# Designing an antibody Fv against a TusA family sulfurtransferase

Target sequence: MIDDTLDCTGLMCPMPIVKLAKKMKEMESGKVLELVADDVGSKEDVPAWCNRTGNELVDQKEEGGKFIYYVKKK

Starting design: VH: EVQLVESGGGLVQPGGSLRLSCAASGFTILYYHIHWVRQAPGKGLEWVARILEFVGLTRYADSVKGRFTISADTSKNTAYLQMNSLRAEDTAVYYCAKLGYGSGENSEDVWGQGTLVTVSS VL: DIQMTQSPSSLSASVGDRVTITCRASQDLSHSYRNYLAWYQQKPGKAPKLLIYWADKLASGVPSRFSGSGSGTDFTLTISSLQPEDFATYYCQQYYYYPITFGQGTKVEIK

Computed backbone of the complex, before any changes:
């Protein structure tokens, strides 16, 4: 279940991570955010941010040149 | 205005240590990649290290791994490069940089003026 | 590591000449039609200045006589009409993944 979507296509890291962090401050615990990016740097940075903050990366996929991350607010 | 200022360069003997500082103003370093790039006299550019303090990630060039440590103190808005076990081949002007590549908010590249490190007996 | 090879190492040209500098990457730098390749200009005693990013995008404040082209592994910086202030060394740089690597540089001298 996806509670919201954040489209970061066209942005280079670290900007997707900055926007992810800001969005997560607004989300309730247990909610899932779909983050869409197309910068290759996100593949390292999104998992690292989740690990550092305790938010859960519940799934990820690559589709049509995009990287899609499902991040659950702790 | 957005600015980076390096300091801490100087003359040091082989095997010695030195800590470089990169003081930022006009933006917070927390949310941006801060890089160190060096240039030996008369030579090209060599990337040395990067920190993204927000996610706690650091990366190093193989030539400096185990000897150099990049860090940040967000309360002082300053990044550091701790250089240990210095060698003659580490002699260079060291630049700190925010590499934005024209993308998105606060996208401009920002480079400091450089600080010279000389490693010589 | 991605090796970046520039040519030529140096060149001499007259004001008004069209100058081209090439850069070859040891690996494909593309993803989703974007190429992770930048060009920098460096004058003696100064920090590098970004000219081109994503292979063909002109950085803010850079004169339109500069342009970038190429994709994948082969890239070109072009100065359409060389000016006296273009005396500098030029570097390509890949930022596809770490370590970030630069070409060896091309020194451009004005006759």
């Amino acid at each position: 279940m996806i509670d919201d979507t954040l489209d970061c296509t066209g942005l280079m890291c670290p900007m997707p991570i900055v926007k992810l962090a800001k969005k997560m401050k607004e989300m309730e615990s247990g909610k899932v955010l779909e983050l869409v990016a197309d910068d290759v740097g996100s593949k390292e940075d999104v998992p690292a941010w989740c690990n550092r903050t305790g938010n859960e990366l519940v799934d990820q996929k690559e589709e049509g040149g995009k990287f899609i991350y499902y991040v659950k607010k702790k | 205005e957005v600015q980076l200022v390096e300091s801490g360069g100087g003359l040091v003997q082989p095997g010695g240590s030195l800590r470089l500082s990169c003081a930022a103003s006009g933006f917070t370093i927390l949310y941006y990649h801060i890089h160190w790039v060096r240039q030996a006299p008369g030579k090209g550019l060599e990337w040395v290290a990067r920190i993204l303090e927000f996610v706690g990630l650091t990366r190093y060039a193989d030539s400096v791994k185990g000897r150099f440590t990049i860090s940040a103190d967000t309360s002082k808005n300053t990044a550091y490069l701790q250089m240990n076990s210095l060698r003659a081949e580490d002699t260079a002007v060291y630049y700190c940089a925010k590499l934005g590549y024209g993308s998105g908010e606060n996208s401009e590249d920002v480079w400091g003026q450089g600080t010279l490190v000389t490693v010589s007996s | 590591d991605i090796q970046m090879t520039q040519s030529p190492s140096s060149l001499s040209a007259s004001v008004g000449d069209r100058v081209t500098i090439t850069c070859r990457a040891s690996q494909d730098l593309s993803h989703s039609y974007r190429n992770y390749l930048a060009w920098y200009q460096q004058k003696p005693g100064k920090a590098p200045k970004l000219l081109i990013y994503w292979a063909d995008k002109l950085a803010s404040g850079v004169p339109s006589r500069f342009s970038g082209s190429g994709s994948g592994t082969d890239f070109t910086l072009t100065i359409s009409s060389l000016q006296p202030e273009d005396f500098a060394t030029y570097y390509c740089q890949q930022y596809y993944y770490y370590p970030i690597t630069f070409g060896q540089g091309t020194k451009v001298e004005i006759k």

The site spans a helical face that includes target Ile17, Val18, Val40, Glu44, Asp45 and Trp49. Loops contribute Met12 to Pro14, Asp38, Asp39 and Gly65, and strands add Glu62 and Phe67.

Antibody residues are labelled VH or VL and numbered sequentially along each chain; unlabelled residues belong to the target. All structures and binding effects here come from computation, not measurement. Each design modifies the best one so far, called the working design.

## The binding loops of both chains

Q: What happens when VH F54T, VH G100Y and VL Y36F are made together?

A: Predicted affinity is far lower, and the starting design remains the working design. VH Phe54 in CDR-H2 originally rests against Ile17, Ala21 and Trp49, while VH Gly100 in CDR-H3 grazes Met12. VL Tyr36 in CDR-L1 lies against Asp39 and Val40, hydrogen bonding to the former and to the latter's backbone. Phenylalanine lacks tyrosine's hydroxyl, but the variant cannot be placed reliably, so the cause is uncertain.

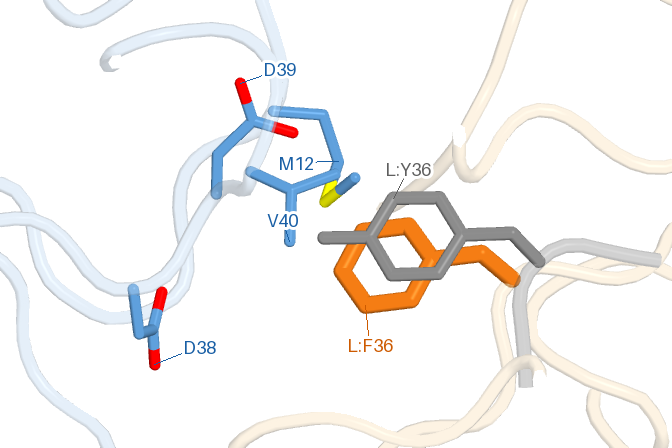
VL Y36F near Asp39 and Val40, with the old side chain gray, the new one orange and target residues blue. These views use one predicted model apiece and draw its polar contacts as dashes; some don't hold up in repeat predictions, and the text doesn't count them.

Q: How does a design with VH G100F, VL Y36V and VL Y96M fare?

A: It has much lower predicted affinity and is dropped. VL Tyr36 and VL Tyr96, in CDR-L3, both meet Val40, and both rings are removed. VH Phe100 also adds bulk where there was no side chain. Either change could hurt, and no dependable model separates them.

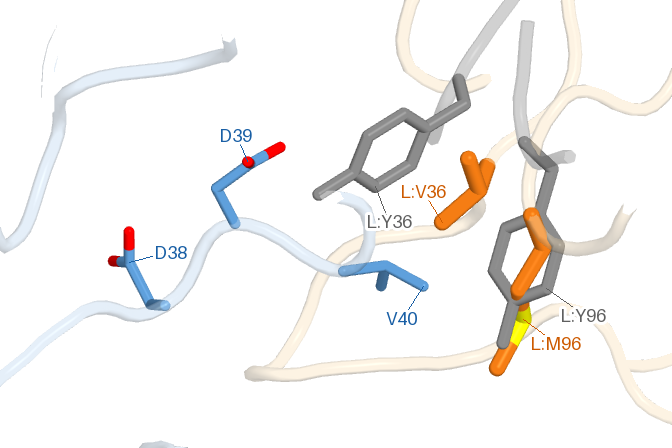
VL Y36V and VL Y96M beside Asp38, Asp39 and Val40.

Q: What about VH Y31D in CDR-H1, with VL H31Y and VL S32N in CDR-L1?

A: Predicted affinity falls steeply, so none is kept. In the working design, VH Tyr31 covers Val18, VL His31 nestles against Val40, Gly65 and Phe67, and both VL His31 and VL Ser32 hydrogen bond to the Gly65 backbone. The new arrangement is uncertain, though a charge beside Val18 or a larger ring beside Phe67 might fit poorly.

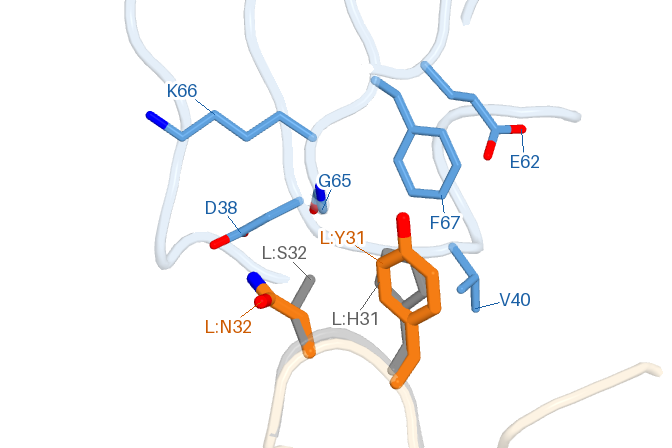
VL H31Y and VL S32N near Val40, Gly65 and Phe67.

Q: What follows from changing CDR-H2 with VH F54L, VH V55R and VH L57V?

A: Predicted affinity is far lower, and the working design stands. Alongside VH Phe54, VH Val55 touches Trp49, and VH Leu57 lies across Glu44, Asp45 and Ala48. The variant has no trustworthy bound structure. Shrinking hydrophobic side chains while adding a charge plausibly spoils the fit to the helices.

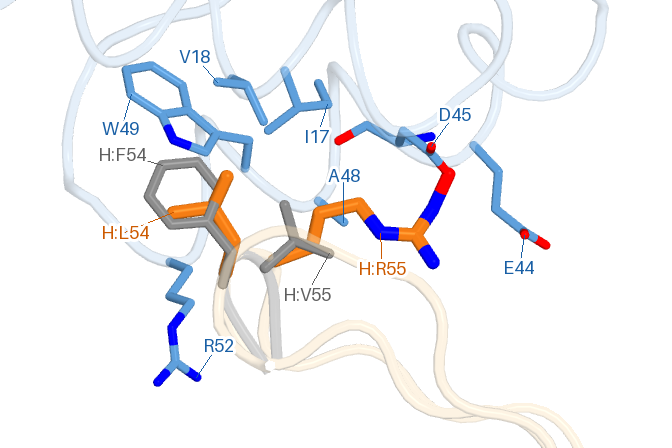
VH V55R and VH F54L near Ile17, Trp49 and Arg52.

## Around Met12 and Pro14

Q: How do VH H33N, VH Y101G and VL Y36R affect the design?

A: They lower predicted affinity and are not carried forward. VH His33 sits against Cys13 and Pro14, and VH Tyr101 against Met12, but their smaller replacements only brush this loop. VL Arg36 still touches Val40 and bonds to the Asp38 backbone, yet loses the tyrosine's hydrogen bonds. Elsewhere, VH Tyr31 leaves Val18 and VL Arg34 loses its bond to the Asp38 backbone. No single loss can be blamed.

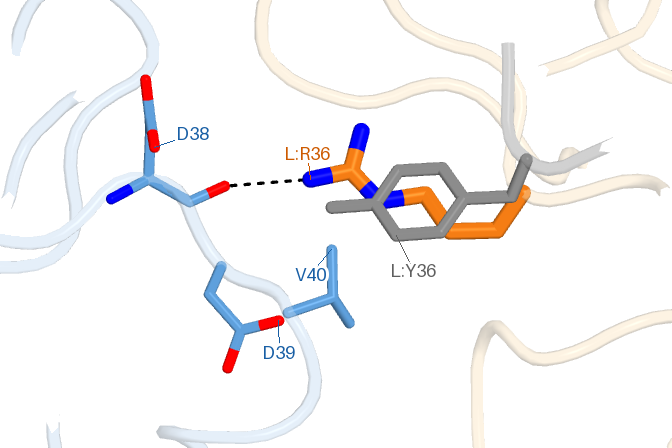
VL Y36R beside Asp38, Asp39 and Val40.

Q: What does VH S103R, in CDR-H3, do alone?

A: Predicted affinity is about the same, so the serine stays. The longer arginine settles against Met12, which serine hardly reaches. However, VH Tyr101 loses Met12, VH His33 loses Cys13, and VL Arg34 loses its bond to the Asp38 backbone. The gain and losses may cancel.

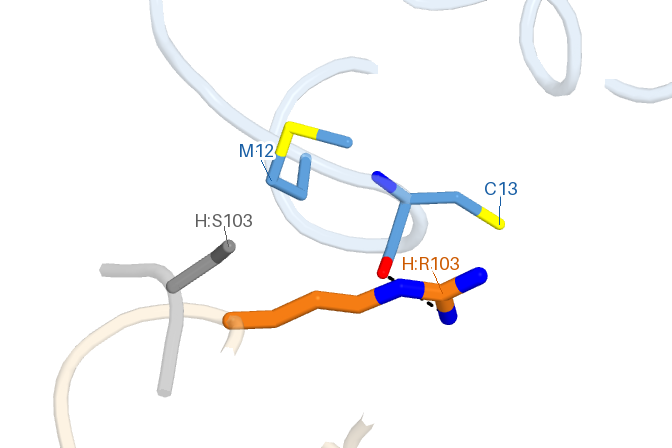
VH S103R near Met12 and Cys13.

Q: What comes of combining VH L52R, VH F54M and VL R34G?

A: The design is set aside with much lower predicted affinity. VH Leu52 normally leans on Pro14, a nonpolar partner ill suited to arginine. The other replacements remove the VH Phe54 ring from the helices and the VL Arg34 salt bridge to Asp38. Without a reliable complex, all remain possible causes.

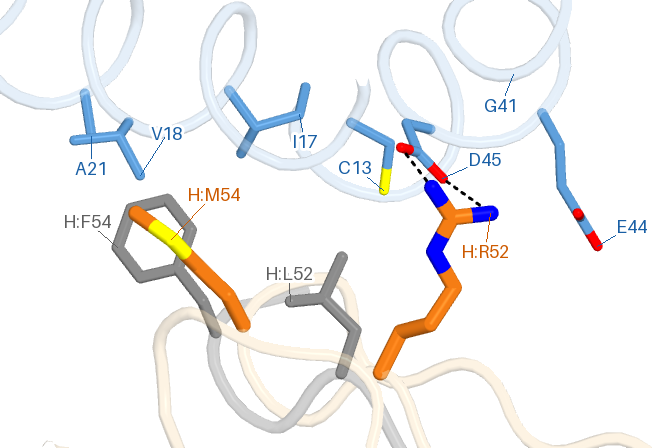
VH F54M and VH L52R near Cys13, Ile17, Val18 and Ala21.

## Polar groups at Arg52, Asp39 and Gly65

Q: What is the effect of reversing a CDR-H2 charge with VH E53R?

A: Predicted affinity is essentially unchanged, and the replacement is not adopted. The glutamate only skims Arg52. Arginine brings a like charge close to it, and VL Tyr36 loses its packing against Asp39. Both look unfavorable, so the contacts do not explain the tolerance.

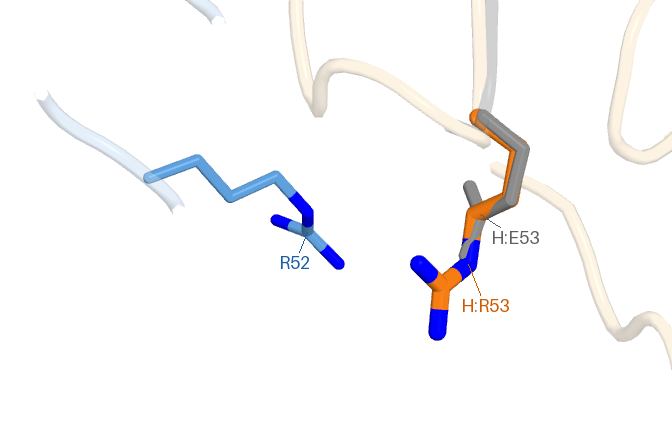
VH E53R next to Arg52.

Q: What does VL Y36K do alone?

A: It makes predicted affinity far lower, and the tyrosine stays. Lysine might seem a natural partner for Asp38 and Asp39, but no convincing binding mode emerges. Because this replacement is isolated, it suggests that a flexible positive charge cannot stand in for the tyrosine's packing and hydrogen bonds at Asp39 and Val40.

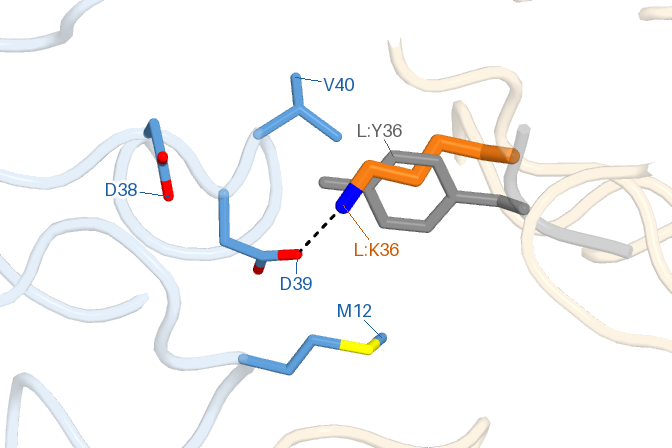
VL Y36K near Asp38, Asp39 and Val40.

Q: And VL S32N by itself?

A: Predicted affinity is higher, and this becomes the working design. Asparagine keeps the hydrogen bond to the Gly65 backbone and also fits against that residue, which may explain the gain. Its earlier poor showing therefore probably arises from its companions, VH Y31D and VL H31Y, or from the combination.

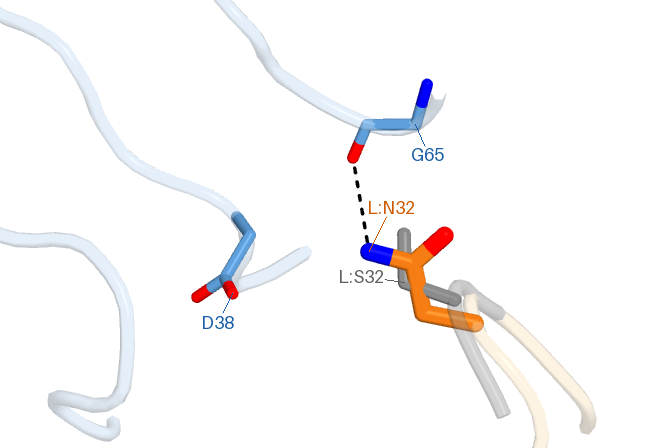
VL S32N beside Asp38 and Gly65.

## The VH loops and CDR-L1

Q: How does VH N106Y in CDR-H3 fare?

A: Predicted affinity is lower, so the working design is unchanged. Neither side chain holds a steady contact with the target, suggesting an indirect effect. VH Tyr31 loses Lys22 and VH Leu52 loses Val18, contacts present in the working design. VL Asn32 trades its bond to the Gly65 backbone for one to Asp38.

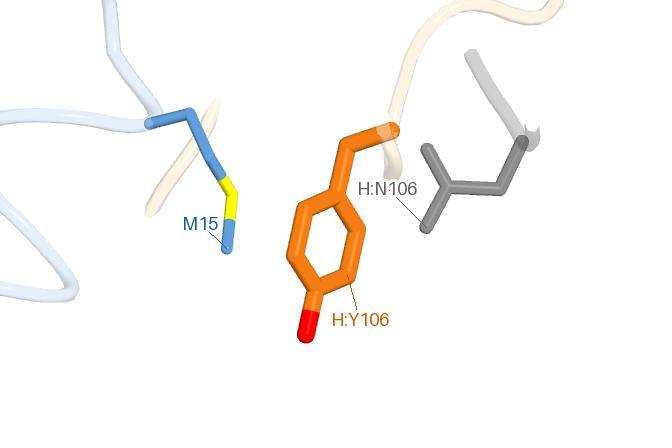
VH N106Y with Met15, the old binder laid onto the new pose.

Q: What happens with VH V55W in CDR-H2?

A: Predicted affinity drops sharply, and valine is retained. VH Val55 tucks against Ile17 and Trp49. Tryptophan is also hydrophobic but much larger, so crowding is a reasonable guess, although the variant's placement is too uncertain to confirm it.

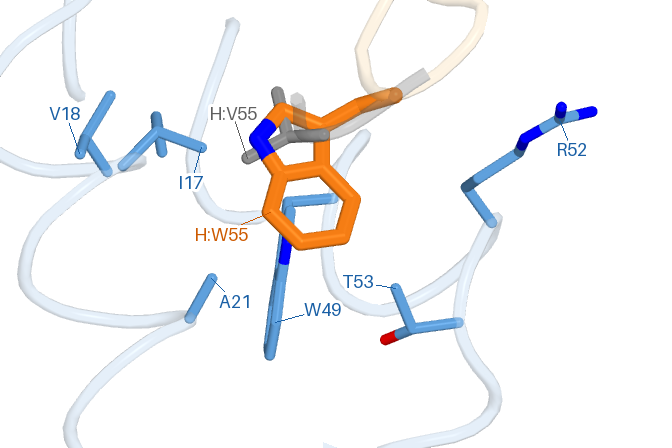
VH V55W near Ile17, Trp49 and Arg52.

Q: What do VH G56D, VL R34K and VL Y36W do together?

A: They give far lower predicted affinity and are discarded. In this working design, VH Gly56 only brushes Arg52, and VL Arg34 only brushes Gly10. VL Tyr36 has the most to lose, since tryptophan cannot reproduce its hydroxyl at Asp39 and Val40. Still, no reliable structure results, and the other replacements may contribute.

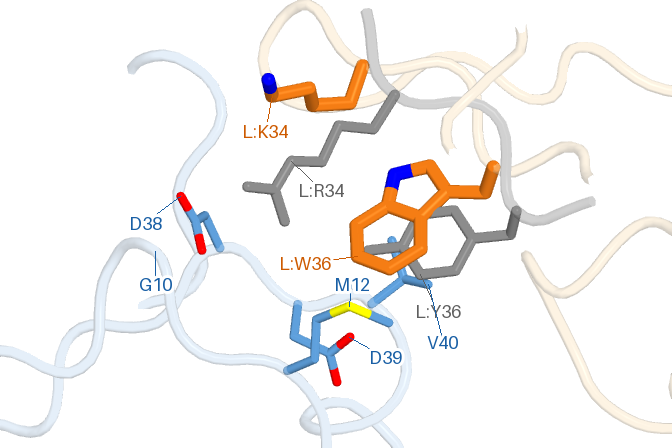
VL Y36W and VL R34K near Gly10, Asp38, Asp39 and Val40.

Q: Where do VH Y32I, VH S103K and VL N32E lead?

A: To higher predicted affinity, and all three enter the working design. VH Ile32 in CDR-H1 grazes Pro14, as the tyrosine does. VH Lys103 gives up the Met12 contact that serine makes by this stage. VL Glu32 stays against Gly65 but loses the hydrogen bond. These contacts do not account for the gain, and no single replacement can take credit.

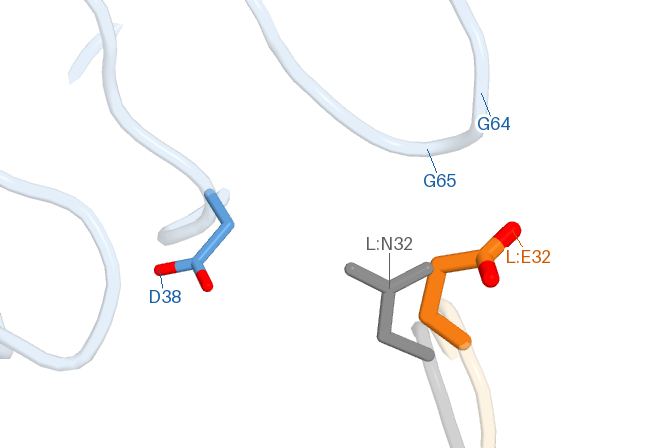
VL N32E near Asp38, Gly64 and Gly65.

## The helical face and its borders

Q: How does CDR-H2 respond to VH F54V, VH V55L and VH L57I?

A: Predicted affinity is much lower, so the loop stays as it is. VH Phe54 now covers Val18, Ala21 and Lys22. VH Val55 meets Ile17 and Trp49 while its backbone bonds to Arg52, and VH Leu57 spans Asp45, Ala48 and Trp49. The replacements are all hydrophobic, yet yield no credible complex, suggesting that shape matters too.

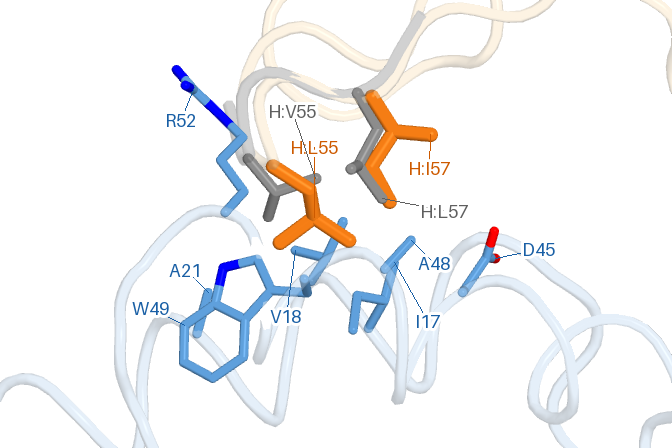
VH V55L and VH L57I near Ile17, Ala48 and Trp49, the variant laid onto the earlier design's pose.

Q: What about VL Y36H with VL Y96R and VL Y97E in CDR-L3?

A: This design has far lower predicted affinity and is not kept. It replaces both tyrosines around Val40 and puts a negative charge where VL Tyr97 lightly touches Glu44. Lost packing, lost hydrogen bonds and repulsion are all plausible, but the new contacts cannot be established.

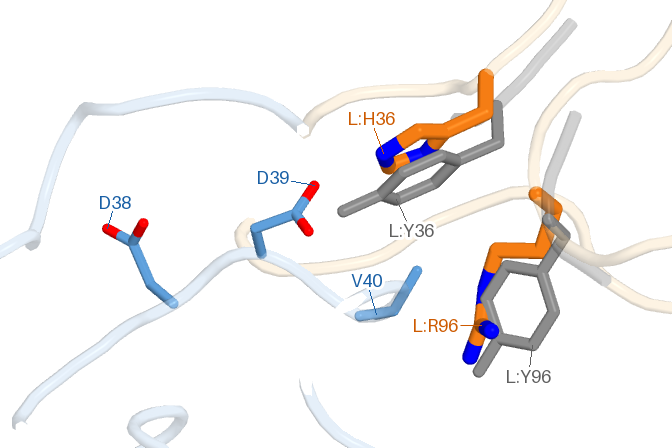
VL Y36H and VL Y96R beside Asp38, Asp39 and Val40.

Q: What results from VH H33N, VH N106Y and VL E32N?

A: Predicted affinity is higher, making this the working design. VL Asn32 restores the hydrogen bond to the Gly65 backbone. VH Asn33 only skims Cys13 and Pro14, where histidine rests on Pro14, and VH Tyr106 has no steady target contact. Elsewhere, VL Tyr98 gains Glu44, while VH Leu52 loses Val18 and VL Tyr95 loses Met12. The restored bond may help, but it is not isolated here. Both VH replacements appear earlier in designs with lower predicted affinity, so their effects may depend on context.

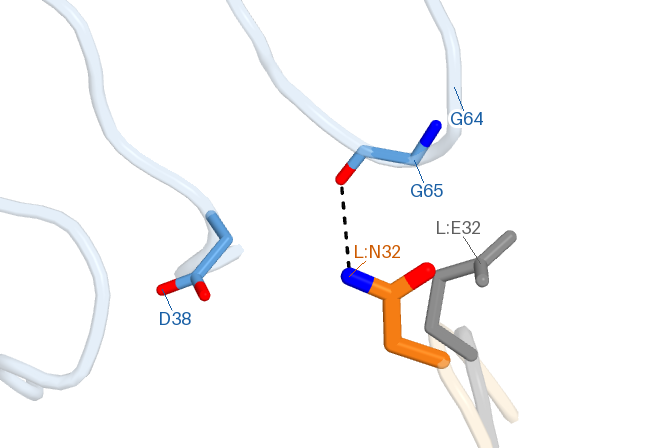
VL E32N near Asp38, Gly64 and Gly65.

## The whole interface

That working design is the best overall, with far higher predicted affinity than the start and a confidently modelled interface. It carries VH Y32I, VH H33N, VH S103K, VH N106Y and VL S32N.

Final design: VH: EVQLVESGGGLVQPGGSLRLSCAASGFTILYINIHWVRQAPGKGLEWVARILEFVGLTRYADSVKGRFTISADTSKNTAYLQMNSLRAEDTAVYYCAKLGYGKGEYSEDVWGQGTLVTVSS VL: DIQMTQSPSSLSASVGDRVTITCRASQDLSHNYRNYLAWYQQKPGKAPKLLIYWADKLASGVPSRFSGSGSGTDFTLTISSLQPEDFATYYCQQYYYYPITFGQGTKVEIK

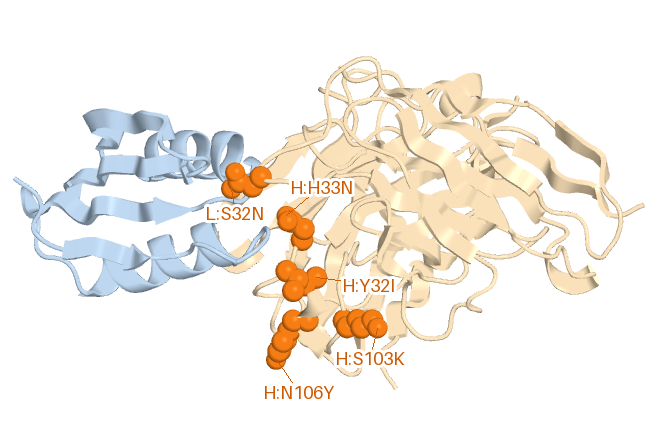
The final complex, with the target pale blue, the binder pale orange and side chains that differ from the start as orange spheres.

On the helical face, the predictions favor closely fitted hydrophobic side chains: aromatic VH Phe54, compact VH Val55 and VH Leu57. VH Tyr31 covers Val18 and Lys22, VH Leu52 meets Pro14, and VH Tyr101 and VL Trp54 rest on Met12. VH Arg50 and VH Arg59 form modelled salt bridges with Asp45 and Glu44 respectively, though neither is tested by replacement.

Around Val40, the predictions favor VL Tyr36, with its ring and hydroxyl, flanked by VL His31 and VL Tyr96, while VL Arg34 pairs with Asp38. Every design replacing VL Tyr36 has lower predicted affinity, although only lysine is tried alone. Beside Gly65 they favor VL Asn32, a small, neutral hydrogen-bonding residue and the only replacement that raises predicted affinity when tried by itself.

The predictions argue against great bulk at VH position 55, reshaping the hydrophobic residues of CDR-H2 together, and trading VL Tyr36 for a positive charge simply because acidic residues lie nearby. They favor preserving these central contacts and varying the residues around them.